# Minibinder mutations against a DUF35 domain-containing protein

The target is a DUF35 domain-containing protein from Deltaproteobacteria bacterium.

Target sequence: MYDYFVAAMKCLNCGTMSAADSSTNMQTHLRDDASGIELGIGFHFEPLEVREQDIMASSYITTGRVSVDGRTRLLEMWRCPACGHENWARVTITGTELTEFESVVLDRKALESAQFISDGCYLLASKLSGILAQDLMEGRVNPVQVLFERLA

Starting binder sequence: PTKTEIAVEELEKYFEEHAERFGEEAYRDLGELKAFILSSDSVLEILMAIYDLAQKHKVDTRLWRKLMRILS

Computed backbone of the complex, before any changes:
Amino acid sequence: MYDYFVAAMKCLNCGTMSAADSSTNMQTHLRDDASGIELGIGFHFEPLEVREQDIMASSYITTGRVSVDGRTRLLEMWRCPACGHENWARVTITGTELTEFESVVLDRKALESAQFISDGCYLLASKLSGILAQDLMEGRVNPVQVLFERLA
Amino acid sequence: PTKTEIAVEELEKYFEEHAERFGEEAYRDLGELKAFILSSDSVLEILMAIYDLAQKHKVDTRLWRKLMRILS
């Protein structure tokens, strides 16, 4: 079971502002007792749900970037409900609180700004590089390194 | 069984376990996806098609990641 991250966000393909609801299908597994609820700005996680090891156990890969302000940033995929475009968002957790959402172009700068990225990035890394998804998933090639090399 | 047959079985199991969440359109899309998985020789195209179905019907993205491991 999963929950939804919810925020009003601008689709970078069609310009439509999403509703802050589940129509973007921005799934999260961070809560231990995930039950289909909507998690918006101001939501508080349990401390053990947002430790680095627990984030990585919840379908994220470390980017290797250290936070410069003590806030944790995740890159997560979302789908525009109007045009279906696959978008990205930077989700900010301050302490245990969900404090910011920002629609982003997934470029090198966005990747440098975050400590974690959704492991859905394997598919993107495979598409950009031609490297077999198996090699990325089994760790023979680092998907984050591929993204750093191939993103603008 | 082949990797693609195992992947189809996992998809069918998920839809059966959550049948109350899916209507006629979802089952039609599943049928088309199963035929595509069994006929395609491109793992990447198969994974993209599974991802598209999962996004359209709000399938748990952990299922897509599980199928990615099976097919890879």

All structures and binding outcomes here come from computation, and none has been measured.

## Design 1: L44I+K58P+D60N

L44I+K58P+D60N is predicted to be highly detrimental to binding, and the complex has no reliable pose. In the starting binder, loop residue Lys58 hydrogen-bonds to target Tyr2 and Ser22, Asp60 bonds to target His29, and Leu44 only grazes the target. Proline removes the lysine side chain and constrains the backbone, which may disrupt the loop, but the mutations are not tested separately. The starting binder remains the current lead.

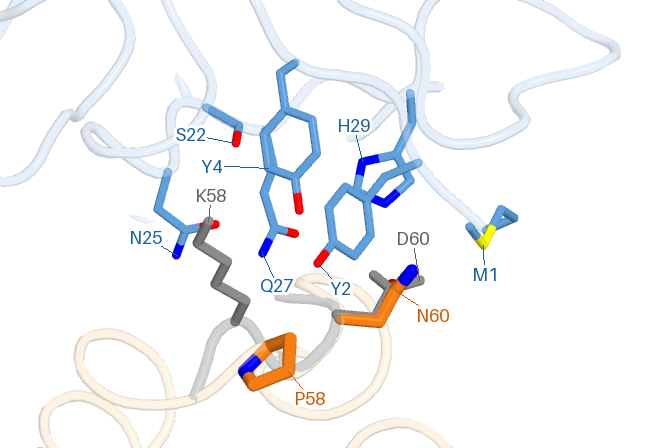
K58P and D60N, laid onto the earlier design's pose near target Tyr2, Ser22 and His29, with old side chains gray, new ones orange and target residues blue. Dashes in these pictures mark polar contacts in a single prediction; the description keeps to bonds found in a majority of the models.

## Design 2: Q55Y+D60E+R69F

Consider Q55Y+D60E+R69F, which is expected to worsen binding. In binder helix 3, Tyr55 reaches target Met77 and Arg79, and its backbone takes over the hydrogen bond to target Asn25. Glu60 keeps the aspartate's contacts, while Phe69 loses the arginine's packing against target Met137. Any of these could contribute, and none is kept.

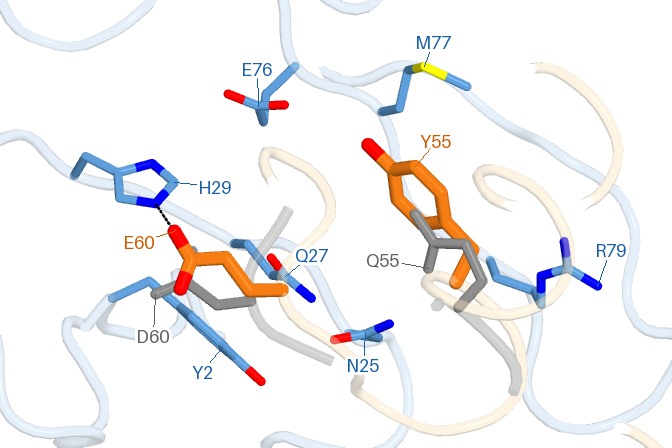
Q55Y and D60E, with target Tyr2, Asn25, His29, Met77 and Arg79.

## Design 3: R62T+S72T

Due to R62T+S72T, the modelled interaction is undermined. Binder Thr62 still rests against target His29, and Thr72 adds a backbone hydrogen bond to target Gln134. Binder Arg65 stops packing against target Asp119, though that small shift does not clearly explain the decline. The current lead stands.

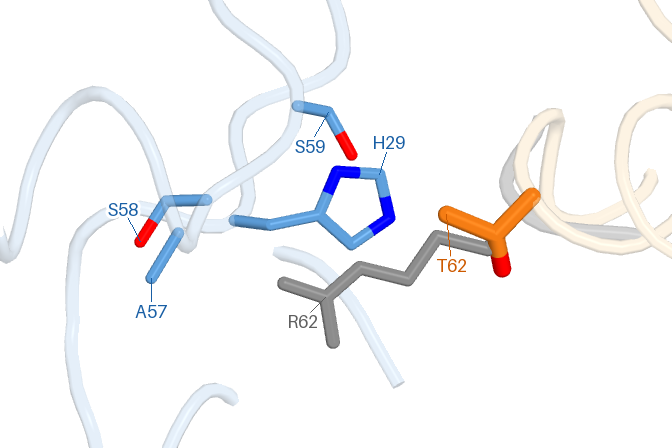
R62T, with target His29, Ala57, Ser58 and Ser59.

## Design 4: M48E+A54I+R65I

The binder receives M48E+A54I+R65I, and the predicted outcome is an improvement in binding. In binder helix 3, Met48 lies against target Leu123 and Lys127, whereas Glu48 forms a salt bridge with that lysine. Ile54, like the alanine, only brushes target Asn25.

In helix 4, Ile65 packs against target Asp119 but gives up the arginine's salt bridge, and binder Arg62 gains hydrogen bonds to target Met1 and His29. The new charge pair is a plausible contributor, though this design cannot isolate it. All three mutations enter the current lead.

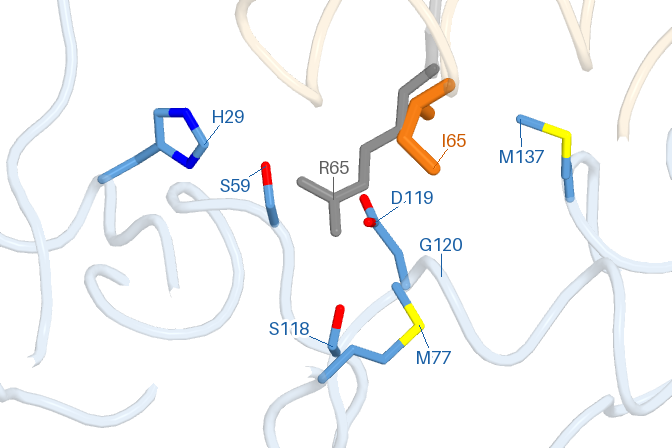
R65I, with target Ser59, Ser118, Asp119 and Gly120.

## Design 5: V59A

The binder bearing V59A underperforms the current lead in the prediction. This loop residue hydrogen-bonds to target Gln27 through its backbone, which alanine does equally. Binder Trp64 loses contact with target Gly120, while other contacts appear. The contacts give no clear cause; valine may help support the loop's shape, and it is retained.

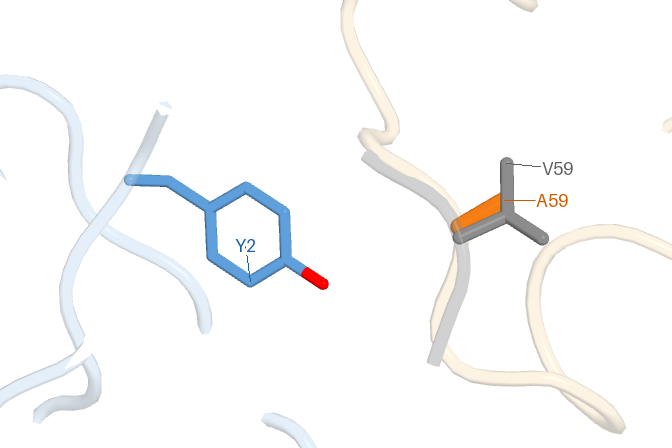
V59A, with target Tyr2.

## Design 6: R62Y+S72L

Predicted binding after R62Y+S72L is weaker. Binder Tyr62 spreads over target His29, Ser58 and Ser59 but lacks the arginine's hydrogen bonds. At the binder's C-terminus, Leu72 contacts target Ser126 and Met137 in place of Ala133 and Gln134, and binder Met68 also leaves Ala133. The new packing apparently fails to make up for what is lost, and both mutations are dropped.

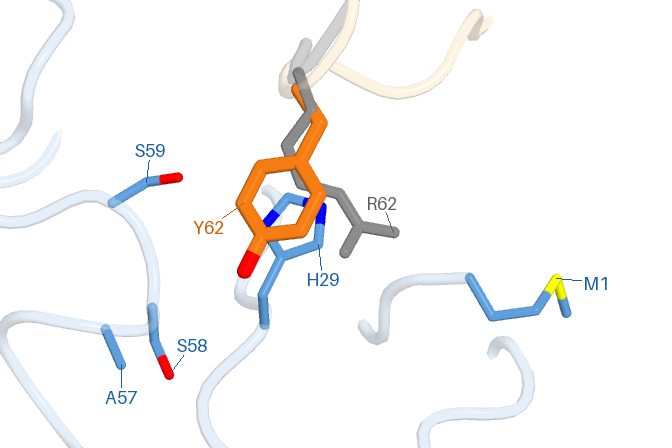
R62Y, with target Met1, His29, Ser58 and Ser59.

## Design 7: Y51K+W64F

Y51K+W64F is predicted to be beneficial for binding. Binder Tyr51 packs against target Met77 and hydrogen-bonds to Glu86. Lys51 instead forms a salt bridge with Glu86 and lies along target Leu123, a role suited to its charged tip and hydrocarbon stem. The smaller Phe64 keeps the tryptophan's contact with Leu123 but not with target Gly120. Credit belongs to the pair, and both join the current lead.

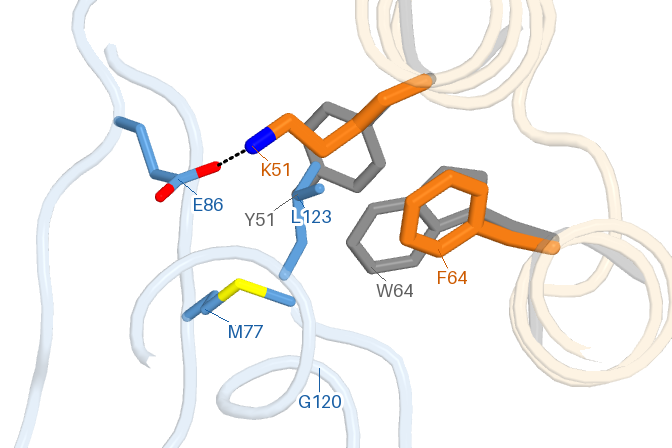
Y51K and W64F, with target Met77, Glu86, Gly120 and Leu123.

## Design 8: E48D

Consider E48D, which leaves computed binding about the same. Binder Asp48 keeps the salt bridge to target Lys127 without the glutamate's additional packing on it. This suggests that the negative charge matters more than side-chain length. The current lead keeps Glu48.

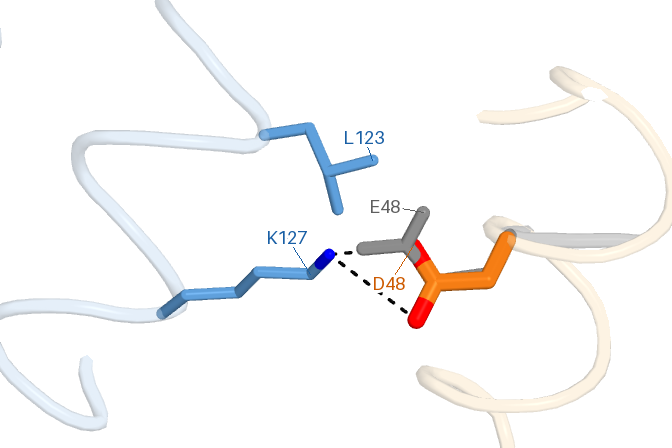
E48D, with target Leu123 and Lys127.

## Design 9: I65F+S72Y

Due to I65F+S72Y, the predicted interaction is severely undermined. Binder Phe65 extends to target Gly120, and Tyr72 shifts from target Gln134 toward Leu132. Elsewhere, binder Leu47 and Lys51 lose target Leu123, and Lys51 comes close to the like-charged target Lys127. One or both rings may push helix 3 out of position. Neither is carried forward.

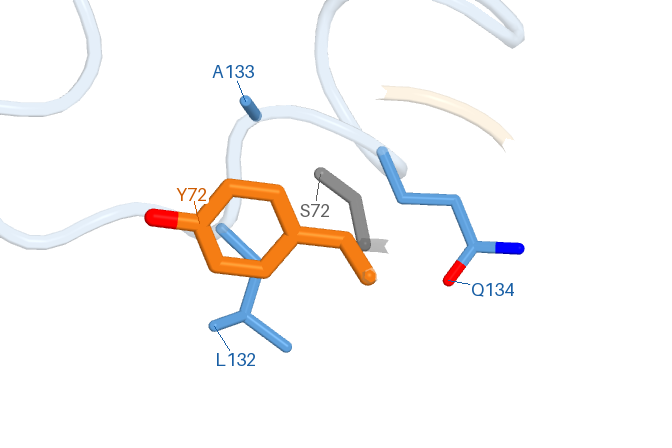
S72Y, with target Leu132, Ala133 and Gln134.

## Design 10: E48R+I54V+V59I

With E48R+I54V+V59I, the predicted outcome is a steep decline in binding, with no dependable placement of the binder. Arg48 puts a positive charge where the binder's glutamate pairs with target Lys127, so repulsion is a likely cause. The conservative changes at 54 and 59 cannot be ruled out. The current lead is unchanged.

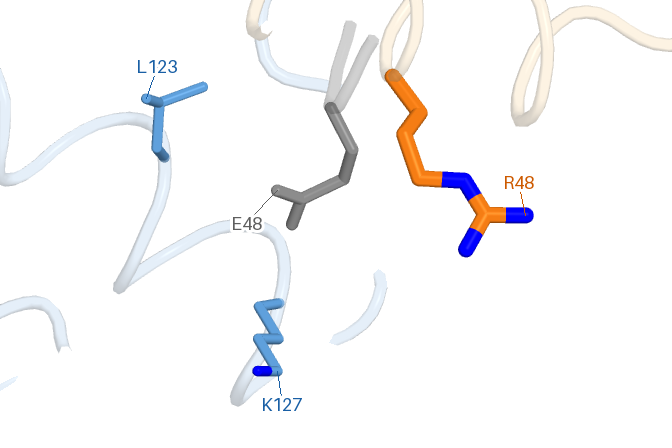
E48R, with target Leu123 and Lys127.

## Design 11: L47F+T61V+M68I

The binder bearing L47F+T61V+M68I falls far short of the current lead in predicted binding, and its pose is uncertain. In the lead, Leu47 touches target Leu123, while Met68 fits among target Tyr122, Leu123, Ala133 and Met137. A ring or a branched side chain may fit that patch poorly. Val61 also lacks the hydroxyl of binder Thr61, which hydrogen-bonds to target Gln27. All three are discarded, their individual effects unresolved.

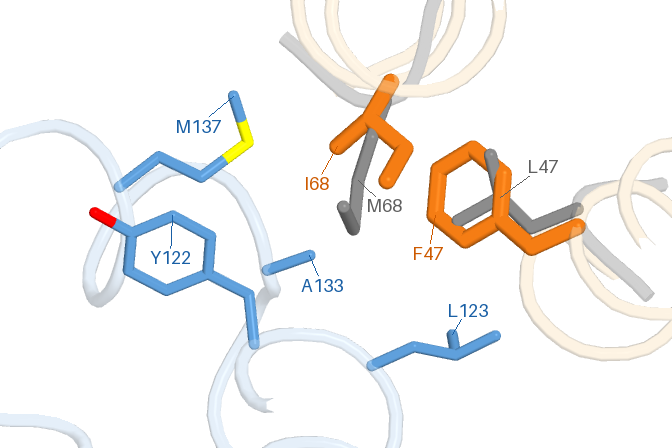
M68I and L47F, with target Tyr122, Leu123, Ala133 and Met137.

## Design 12: K51Y+T61I+S72N

Expected binding after K51Y+T61I+S72N is much weaker, and no trustworthy pose emerges. The mutations remove binder Lys51's charge opposite target Glu86, make position 61 nonpolar beside target Gln27, and enlarge Ser72 near target Ala133. Earlier leads dock with Tyr51, so that reversion alone seems an unlikely explanation. The current lead stays.

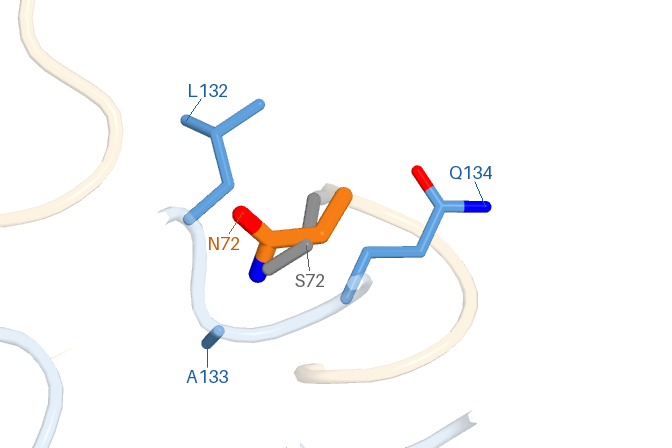
S72N, with target Leu132, Ala133 and Gln134.

## Design 13: D60E

For modelled binding, D60E is highly detrimental. Binder Glu60 still packs against target Tyr2 but loses the hydrogen bond to His29. Binder Arg62 trades its bonds to target Met1 and His29 for one to Ser59, and Lys58 leaves target Tyr4. The extra methylene may fit this loop poorly, although glutamate does reach His29 in design 2, so the geometry depends on context. Asp60 is retained.

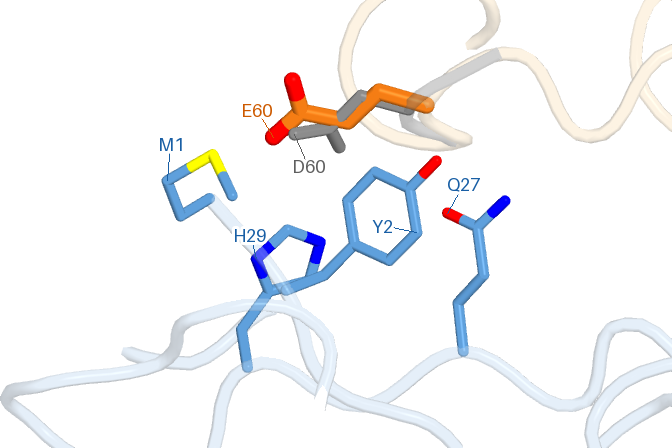
D60E, with target Met1, Tyr2, Gln27 and His29.

## Design 14: K51G

Consider K51G, which is predicted to worsen binding. Glycine makes no lasting contact, so the binder loses both the salt bridge to target Glu86 and this position's packing on Leu123. It may also loosen helix 3. This single mutation supports a contribution from Lys51, which stays.

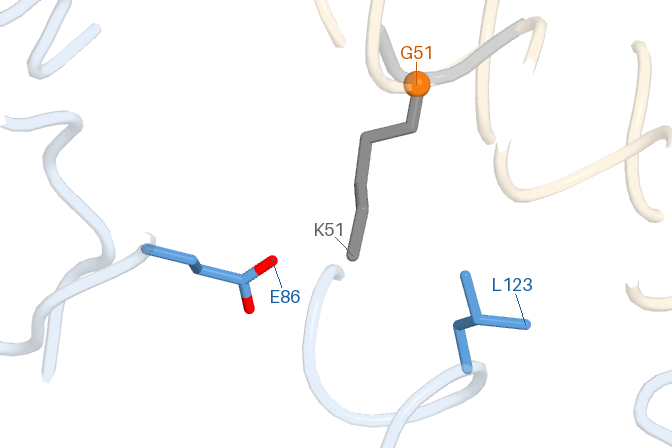
K51G, with target Glu86 and Leu123.

## Design 15: L47A

Due to L47A, the computed interaction is greatly undermined. Binder Ala47 still touches target Leu123, but Leu44 loses target Lys127, and Met68 loses target Tyr122 and Ala133. Leucine's bulk probably helps seat both binder helices on this patch, so its role extends beyond its own contact. The current lead keeps it.

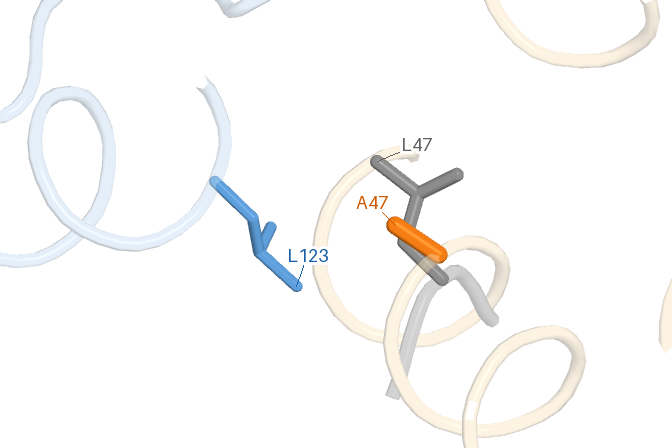
L47A, with target Leu123.

## Design 16: Q55K

The binder receives Q55K, and the predicted outcome is a sharp decline in binding. Where binder Gln55 hydrogen-bonds to target Asn25, Lys55 does so through its backbone and extends to target Arg79. Tyr55 also reaches Arg79 in design 2, so a longer side chain may be unwelcome here, with lysine perhaps adding charge repulsion. Gln55 remains.

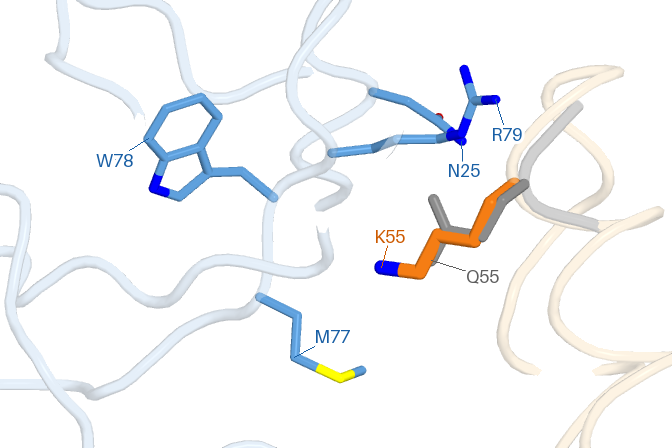
Q55K, with target Asn25, Met77, Trp78 and Arg79.

## Design 17: T61H

The binder bearing T61H outperforms the current lead in the prediction. In binder helix 4, His61 keeps the backbone hydrogen bond to target Gln27 and exchanges the threonine's other Gln27 contacts for a hydrogen bond to target Asp119. The longer polar side chain links two separate stretches of the target, which may explain the gain. Binder Gln55 gains a backbone bond to target Asn25, while Arg62 loses its bonds to target Met1 and His29, suggesting that those are dispensable. T61H joins the current lead.

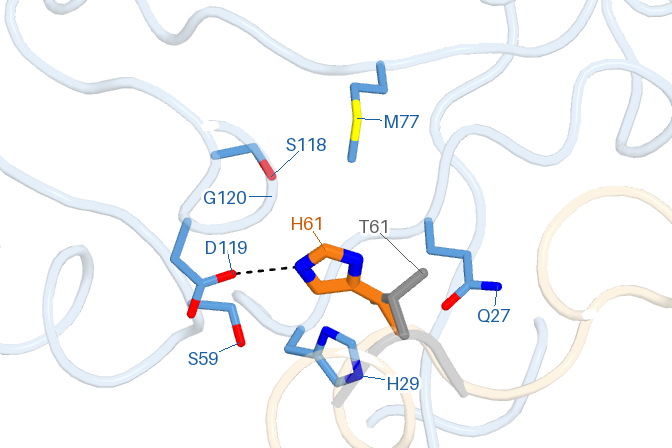
T61H, with target Gln27, His29 and Asp119.

## Design 18: V59W+S72L

Modelled binding after V59W+S72L is much weaker. Binder Trp59 preserves the backbone bond to target Gln27, while Leu72 keeps target Ala133 but loses Gln134. Binder His61 loses its bond to target Asp119, and Leu47 leaves target Leu123. Added bulk at either site may shift the binder, and neither mutation is kept.

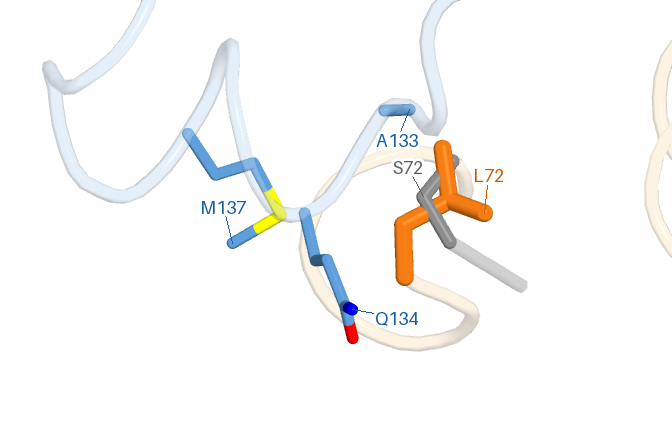
S72L, with target Ala133, Gln134 and Met137.

## Design 19: E48G

E48G is predicted to be highly detrimental to binding. Binder Gly48 has no stable contact with the target, and the salt bridge to Lys127 disappears. Alongside the tolerated E48D, this points to the value of an acidic side chain, though glycine may also destabilize the helix. Glu48 stays.

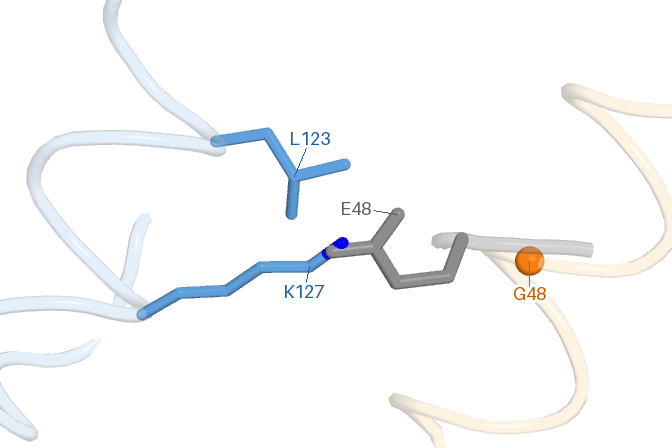
E48G, with target Leu123 and Lys127.

## Final design and target preferences

The best binder overall is design 17, which carries M48E+Y51K+A54I+T61H+W64F+R65I relative to the start. Its predicted binding is far better than the starting binder's, and its interface is modelled with confidence.

Final binder sequence: PTKTEIAVEELEKYFEEHAERFGEEAYRDLGELKAFILSSDSVLEILEAIKDLIQKHKVDHRLFIKLMRILS

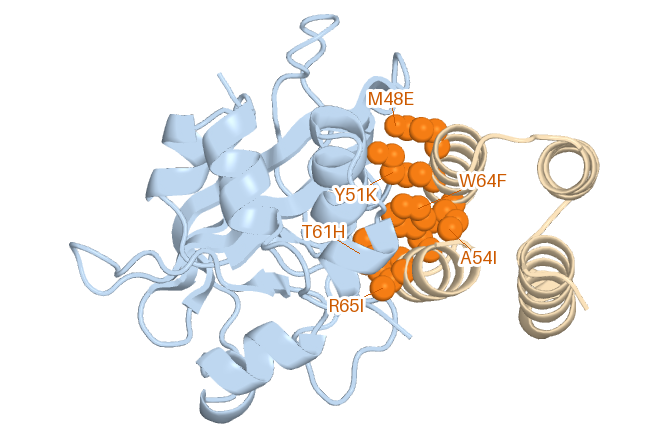
The whole final complex, with the target pale blue, the binder pale orange and side chains that differ from the start as orange spheres.

The predictions favor hydrophobic packing around target Leu123, supported by complementary charges. Binder Leu47, Phe64 and Met68 meet Leu123, and Met68 also reaches target Tyr122, Ala133 and Met137. Leu47 has the most direct support from a single mutation. Binder position 48 favors glutamate or aspartate opposite target Lys127, and position 51 favors lysine opposite target Glu86.

Toward the target's N-terminus, the predictions favor keeping binder Gln55 beside target Asn25 and preserving the loop: Lys58 at target Tyr2 and Ser22, Val59 at Gln27, and the short acidic Asp60 at His29. Binder position 61 does best with histidine, which links target Gln27 and Asp119.

The predictions argue against glycine at binder position 48 or 51, alanine at 47 or 59, lysine at 55 and glutamate at 60. Evidence from combined mutations, which is less certain, also disfavors proline at 58, a positive charge at 48, nonpolar residues at 61, replacing Arg62, large rings at 59 or 65, and anything larger than serine at 72.